Nanobody Substitutions Against Bacterial Hemerythrin

We start with a 113-residue nanobody, modelled with its three CDR loops against a largely helical face of a bacterial hemerythrin, in a sequence that may be just one domain of that protein. All the structures and binding effects we look at come from computation, and none has been measured.

Here is the target: MAEADIAVLDVRSMPPAVRHGNIFARFESLQSGEHFVLVNDHDPKPLYYQFAAEQAGRFSWTYLEEGPEVWRVRIGRSA

And here is the starting nanobody: QVQLQESGGGLVQPGGSLRLSCAASGTTFKYNTMGWYRQAPGKERELVASIFVYGDTKYAESVEGRFTISRDNVKNTLYLQMNSLKPEDTAMYYCRDISRGSWGQGTQVTVSS

Folding the sequences together gives this model.
Amino acid sequence: MAEADIAVLDVRSMPPAVRHGNIFARFESLQSGEHFVLVNDHDPKPLYYQFAAEQAGRFSWTYLEEGPEVWRVRIGRSA
Amino acid sequence: QVQLQESGGGLVQPGGSLRLSCAASGTTFKYNTMGWYRQAPGKERELVASIFVYGDTKYAESVEGRFTISRDNVKNTLYLQMNSLKPEDTAMYYCRDISRGSWGQGTQVTVSS
């Protein structure tokens, strides 16, 4: 069974100044149980810390590809 | 600096239509997630519609099927087409650059007979 409702958000071509805003906007658009896949050109660890600080208990974070050139993270809304 | 200026609000009868515009200046619009919010008296500001960087959209349940968000990246203008307006749509409507966290000044929409 393939994962349903996965959307891909590839931020590699976006100006850095809008990347985090676009990522959080996508997260806020999710219903409980939905997720999307972030595609980034480096480890988005600072973003993880922001989710942990602001969305504790409400998100999931699963690395799907860990570089060195392409990083893919499934980010989900758990409640 | 991004500056957002809304226009197109006004008084309209129930069942009528209005088209709101939001002119953005001072930055590229193309990569931004944009949205319309509204705030009725005594209520919290709520998201009405958003348009994401790839053109996909989301709507509040209360307006889906009646309102349409769109944008023109050449003119750096965001639109909200509001059809089948109801008295409960009465509110101050705000344009927001969600990616950057910027707000417009708002435009009043009043739906009353």

Positions are counted sequentially along each chain, without antibody numbering. In the binder's CDR1, Y31 rests on target M14 and P15, while T33 lies against target A25. Both hydrogen-bond to target N22. In CDR2, F52 covers target A25, R26 and S29, V53 meets target M14, Y54 reaches target L9 and D10, and D56 forms a salt bridge with target R26. In CDR3, S99 and R100 lean on target V18, and S99 also bonds to N22.

Every substitution is in the binder. Each variant is built on the best design so far, the current lead, and compared with it.

With D56E+I98L+G101R, the binder is predicted to grip the target worse. D56 has the salt bridge to target R26, I98 only grazes target A25, and G101 has no steady partner. The variant cannot be placed reliably, so we have no new contacts to explain the loss. The starting design remains the current lead.

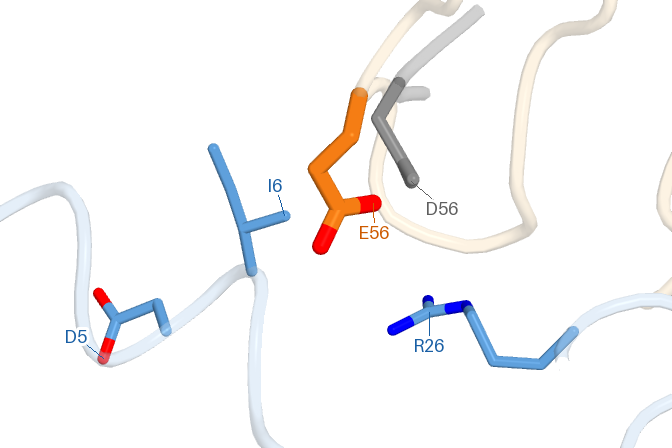
D56E is shown near target D5, I6 and R26, with the old side chain gray, the new one orange and target residues blue. The close-ups each come from a single predicted structure, whose polar contacts are dashed; the description keeps to bonds found in a majority of the models.

Against the target, Y31L+R96S+G101R makes for a better binder in the model. The smaller L31 gives up target M14 but keeps P15 and the backbone hydrogen bond to N22. Position 96 has no stable contact before or after. At 101, arginine supplies a long, positive side chain where glycine had none, and it pairs with target E54.

The pose also shifts. Framework residue L47 meets target E28 and S29, and Y54 bonds to target S13, while the contacts of F52 with target A25, Y54 with L9 and S99 with V18 drop away. The salt bridge plausibly helps, though G101R is also in the previous variant, so it guarantees nothing. We carry all three forward.

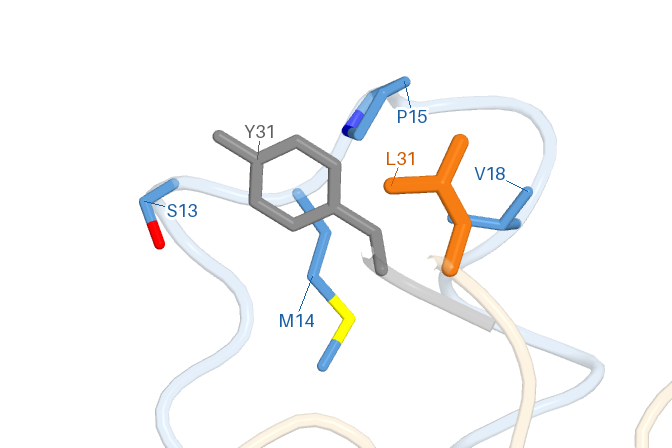
Y31L is shown with target S13, M14, P15 and V18.

With S50P+S99T in place, the binder appears to outbind the current lead in the prediction. Position 50 just brushes target S29 either way. T99, like the serine, sits against target G21 and N22 and hydrogen-bonds to N22. The addition comes elsewhere, as binder K58 bonds to the backbone of target S29. Proline restricts the backbone and threonine adds a methyl while keeping the hydroxyl, so either might steady its loop. This becomes the current lead.

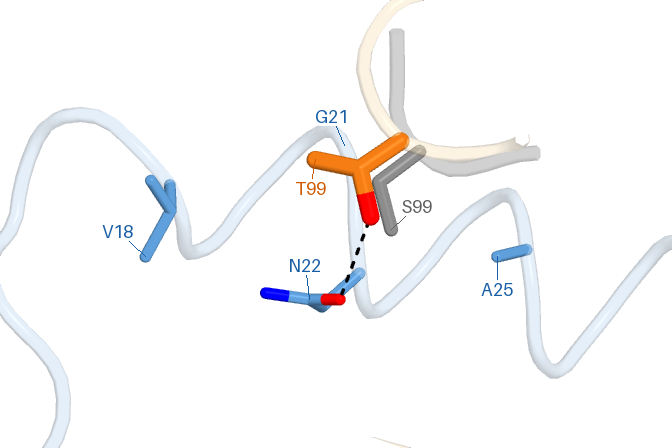
S99T is shown with target V18, G21, N22 and A25.

Following T28V+Y54H+T99L, the modelled complex shows severely impaired binding, and no dependable pose emerges. In the current lead, T28 scarcely reaches target V18, while Y54 lies on target M14 and bonds to S13 and the D10 backbone. Histidine is shorter and more polar than tyrosine, and leucine at 99 lacks a hydroxyl to offer target N22. Either could be costly, and we keep none of the three.

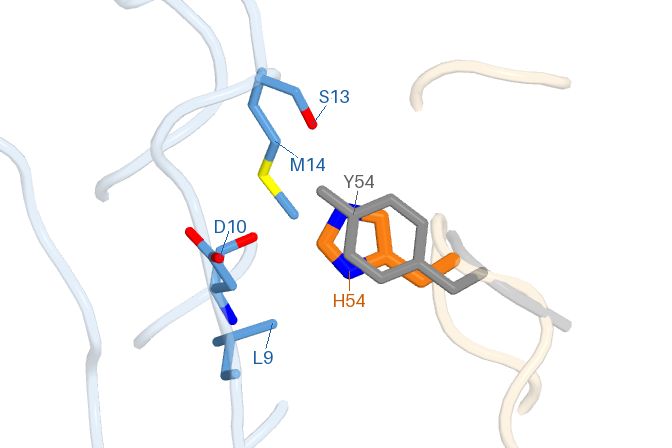
Y54H is shown with target L9, D10, S13 and M14.

Given L31N+F52Y, the variant is expected to fall far short of the current lead in binding. L31 rests on target P15, and F52 on target R26 and S29. Both substitutions put polar groups where plain hydrocarbon meets the target, and burying such groups without partners is expensive. That remains an inference, since the variant's position is uncertain. The current lead stands.

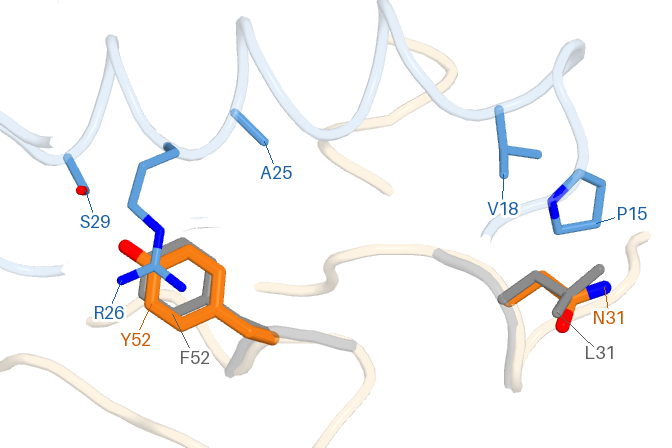
L31N+F52Y is shown near target P15, V18, R26 and S29, with the variant laid onto the earlier pose.

With N32Y+F52M, the predicted grip is much worse. N32 sits at the fringe of target V18 and N22, where a tyrosine may not fit. Methionine is still hydrophobic, but lacks the flat ring that F52 lays against target R26 and S29. Without a trustworthy pose we can't choose between these explanations, and both substitutions are dropped.

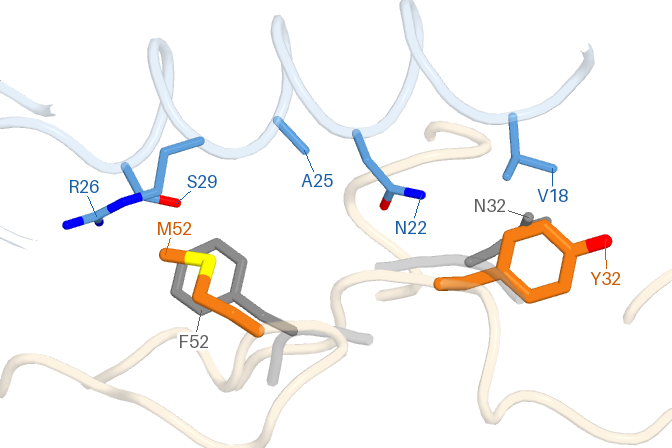
N32Y+F52M is shown with target V18, N22, A25, R26 and S29.

Against the target, T33N+D56M makes for a far worse predicted binder, with no settled placement. T33 bonds to target N22 through both backbone and side chain, and touches A25. Asparagine can hydrogen-bond too, but with a different reach and without threonine's methyl. Methionine, being neutral, cannot keep the salt bridge from 56 to target R26. We stay with the current lead.

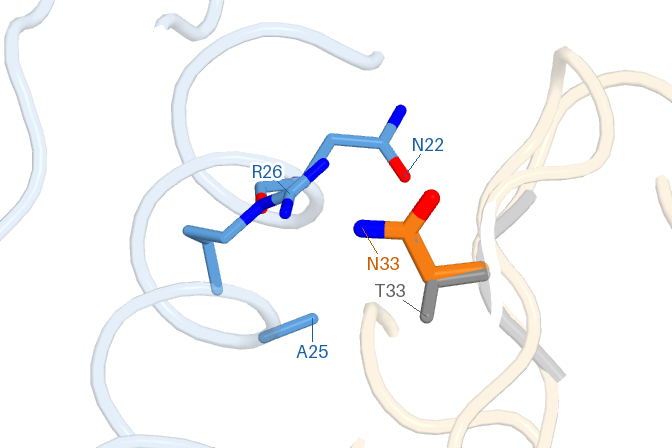
T33N is shown near target N22, A25 and R26, with the variant laid onto the earlier pose.

With V53A+Y54F+R101Q in place, the binder is computed to underperform the current lead badly. Alanine shortens a side chain that rests on target M14, phenylalanine lacks the hydroxyl for bonding to target D10 and S13, and glutamine removes the charge facing target E54. The model cannot dock this variant convincingly, so the three effects stay entangled, and we discard it.

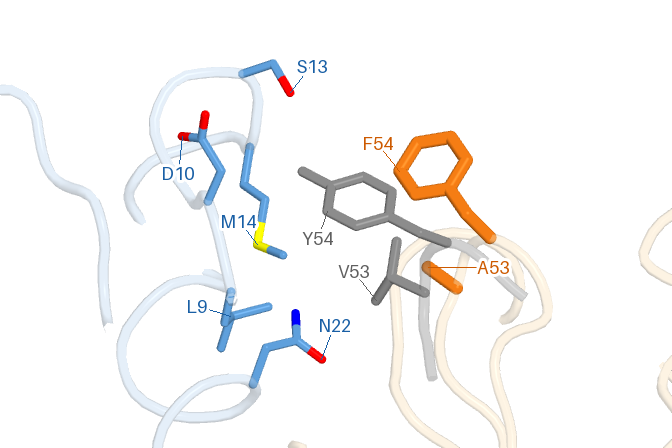
V53A+Y54F is shown near target D10, S13 and M14, with the variant superimposed on the earlier pose.

Following F52W+D56L, predicted binding is sharply impaired, and the pose is unresolved. F52 and D56 both engage target R26, one by packing and one by charge. Tryptophan may be too bulky for that spot, and leucine leaves the arginine without this acidic partner. Neither goes forward.

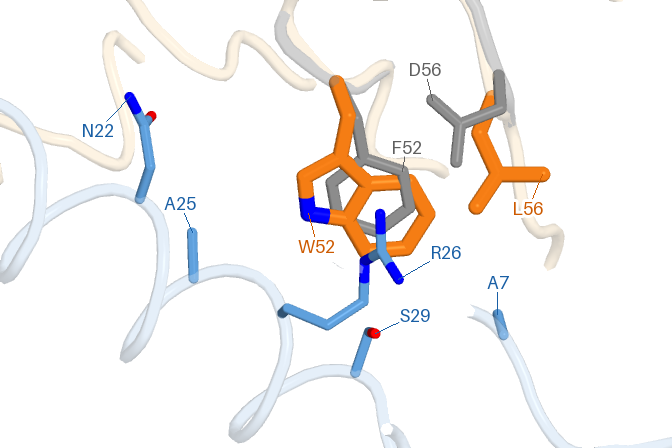
F52W+D56L is shown with target A7, N22, A25, R26 and S29.

Given Y54F+D56E+S96R, the variant is expected to surpass the current lead in binding. F54 loses the hydrogen bonds to target D10 and S13 but stays on M14. E56 gives up the salt bridge to target R26 and lies against D5. The restored R96 now forms a salt bridge with target E28, which serine could not make. Binder L31 also gains target V18, while F52 and K58 gain target I6.

The new charge pair and wider packing seem to outweigh the lost bonds. Notice that Y54F and D56E each appear earlier in a losing combination, so a group's result is no verdict on its members. This is now the current lead.

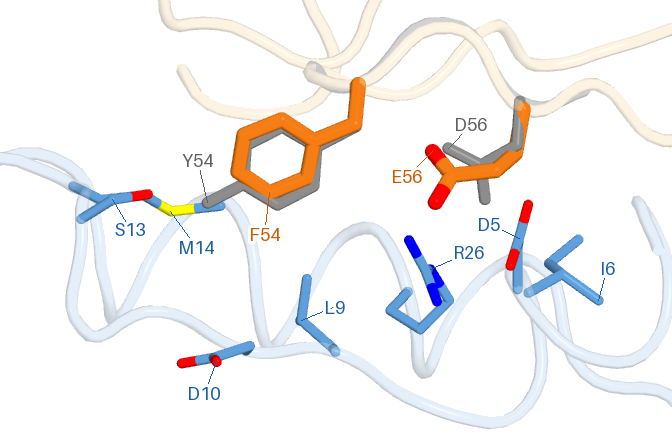
Y54F+D56E is shown with target D5, I6, D10, S13, M14 and R26.

With F52H+T57S+T99V, the binder grips the target far worse in the model. H52 keeps target R26 but loses I6 and S29. S57 loses a marginal touch on target I6, and binder K58 comes off I6 too. V99 still sits on target G21 and N22, but the hydrogen bond is gone. Valine has nearly threonine's shape, with a methyl replacing the hydroxyl, so it can fill the space without making the bond. Both the thinner packing and the missing bond probably count, and the current lead stays.

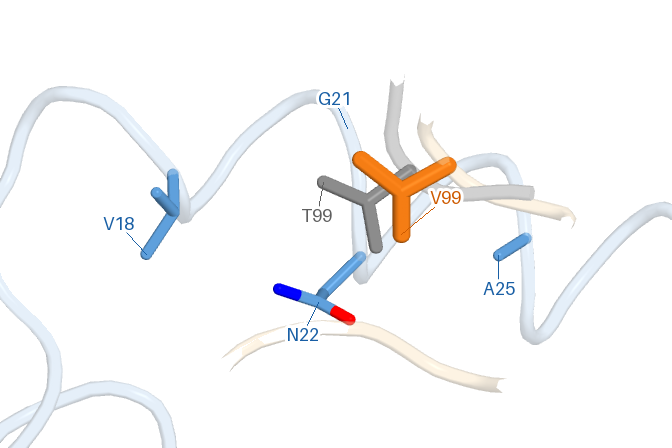
T99V is shown with target V18, G21, N22 and A25.

Against the target, N32G+R96F+R101G makes for a much worse binder by prediction, and no credible complex emerges. N32 only skims target V18 and N22, though glycine could loosen its loop. The likelier cost is removing both arginines that pair with target E28 and E54. We set this variant aside.

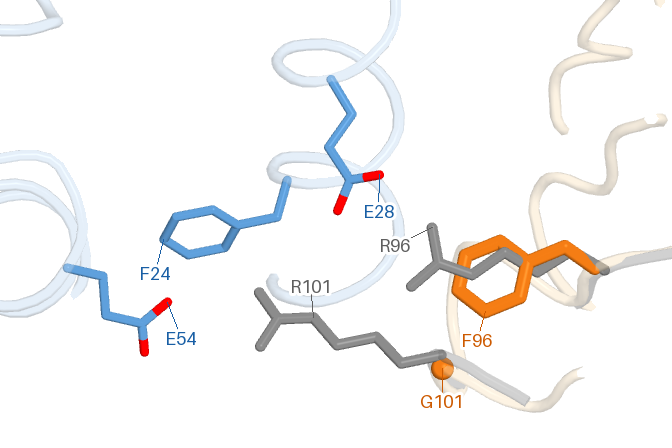
R96F+R101G is shown near target F24, E28 and E54, with the variant laid onto the earlier pose.

With E56P+T99G in place, the binder appears to underperform the current lead by a wide predicted margin. E56 lies against target D5, and proline may distort the loop there. Glycine strips away the side chain that T99 presents to target G21 and N22. The model offers no firm pose to check either idea, and we keep neither substitution.

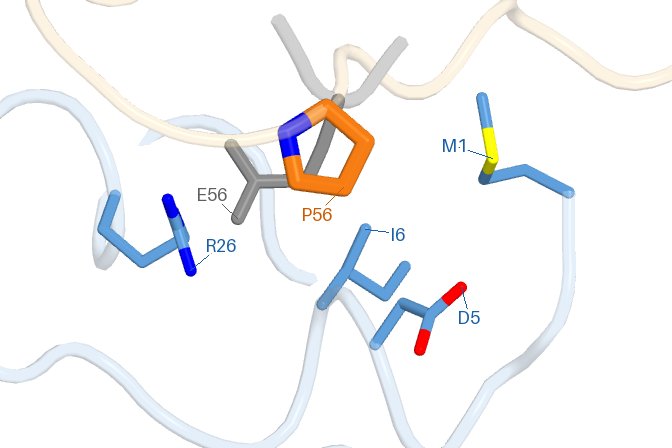
E56P is shown with target M1, D5, I6 and R26.

Following N32T+K58I+T99L, the complex shows greatly impaired computed binding and no reliable arrangement. In the current lead, K58 does three jobs: it lies along target I6, bonds to the S29 backbone and forms a salt bridge with E34. Isoleucine could manage only the first. Leucine again removes the hydroxyl at 99, while the role of the peripheral N32T is unclear. The current lead holds.

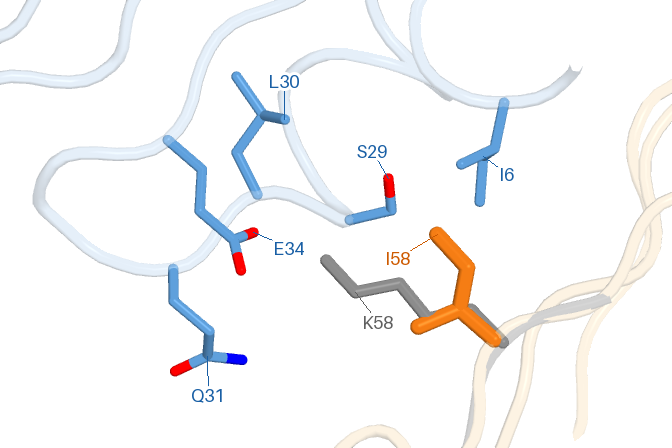
K58I is shown near target I6, S29 and E34, with the variant superimposed on the earlier pose.

Given E56N+I98Y, the variant is expected to bind far less well than the current lead. Asparagine shortens and neutralizes the side chain beside target D5. I98 now rests on target A25, and a tyrosine ring may crowd that close approach to the helix. With the placement uncertain, crowding is only a guess. Both are left behind.

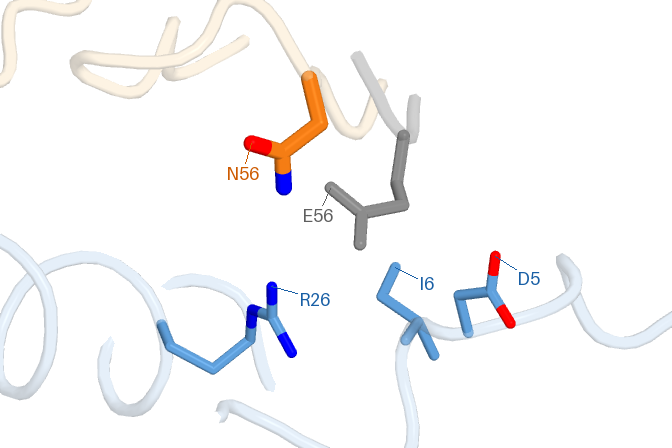
E56N is shown with target D5, I6 and R26.

With T99I+R101T, the modelled grip is much worse, and the binder finds no well-defined position. Isoleucine keeps threonine's branching but lacks its hydroxyl for target N22. Threonine at 101 is short and neutral, so it cannot form the salt bridge to target E54. The current lead is unchanged.

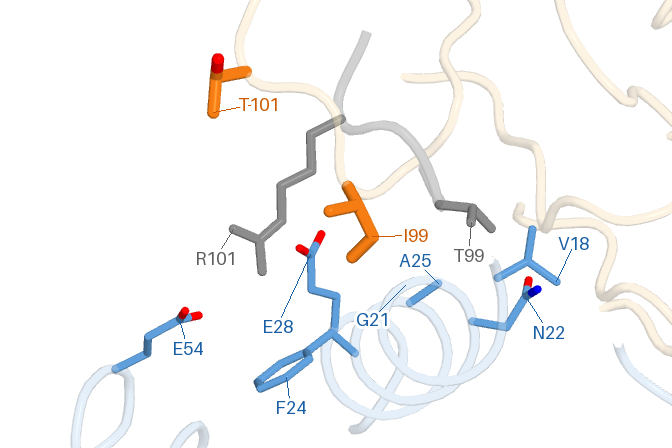
T99I+R101T is shown near target G21, N22, A25 and E54, with the variant laid onto the earlier pose.

Against the target, T57V+K58R+R96F makes for a far worse predicted binder. R58 preserves lysine's contacts with target I6, S29 and E34, and V57 loses only a faint touch on I6. F96 loses the salt bridge to target E28 and finds no replacement. That is the clearest suspect, although an earlier lead manages with serine there, so the ring itself may also be a problem. We don't adopt this variant.

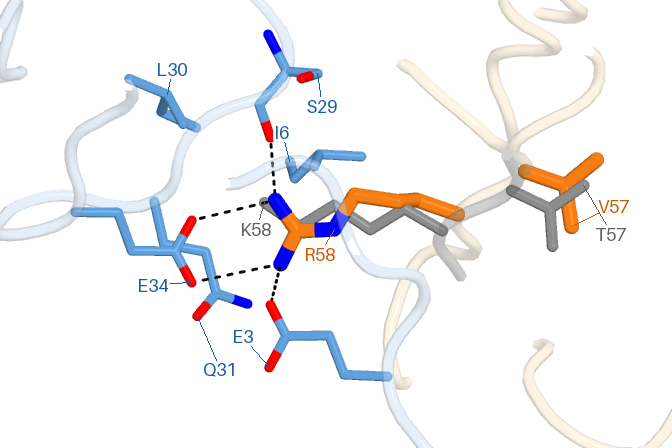
T57V+K58R is shown with target E3, I6, S29 and E34.

The best design overall is therefore the one reached with Y54F+D56E+S96R. Relative to the start it carries Y31L+S50P+Y54F+D56E+S99T+G101R, with position 96 back at arginine. It is predicted to bind far better than the starting design, with moderate confidence in its interface.

Its sequence is: QVQLQESGGGLVQPGGSLRLSCAASGTTFKLNTMGWYRQAPGKERELVAPIFVFGETKYAESVEGRFTISRDNVKNTLYLQMNSLKPEDTAMYYCRDITRRSWGQGTQVTVSS

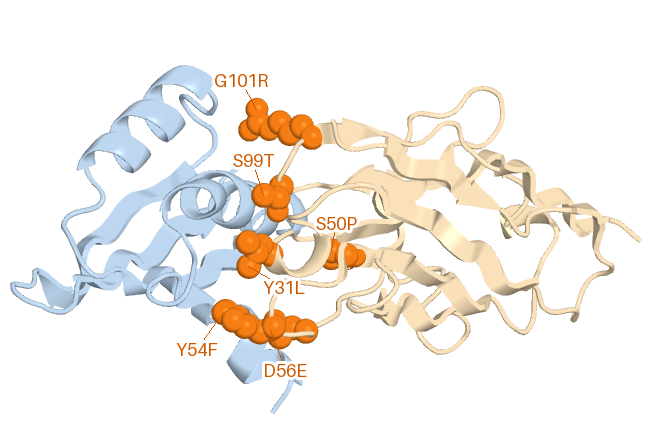
The whole final complex is shown with the target pale blue, the binder pale orange and side chains that differ from the start as orange spheres.

So what does this target want? Since substitutions always come in groups, our preferences for single positions are inferences. At the center, the predictions favor hydrogen bonds to target N22, from the backbone of binder 31 and from small hydroxyl-bearing residues at 33 and 99. Around these they favor hydrophobic packing: L31 on target P15 and V18, V53 and F54 on M14, I98 on A25, and F52 across I6, R26 and S29. At the edges they favor long, positive side chains, with binder K58, R96 and R101 facing target E34, E28 and E54.

They argue against losing the hydroxyl at 99, neutralizing those positive positions or replacing F52, where tyrosine, methionine, tryptophan and histidine all appear in much weaker predicted binders. They also favor an acidic residue at 56, though its salt bridge to target R26 seems dispensable, as do the hydrogen bonds from 54.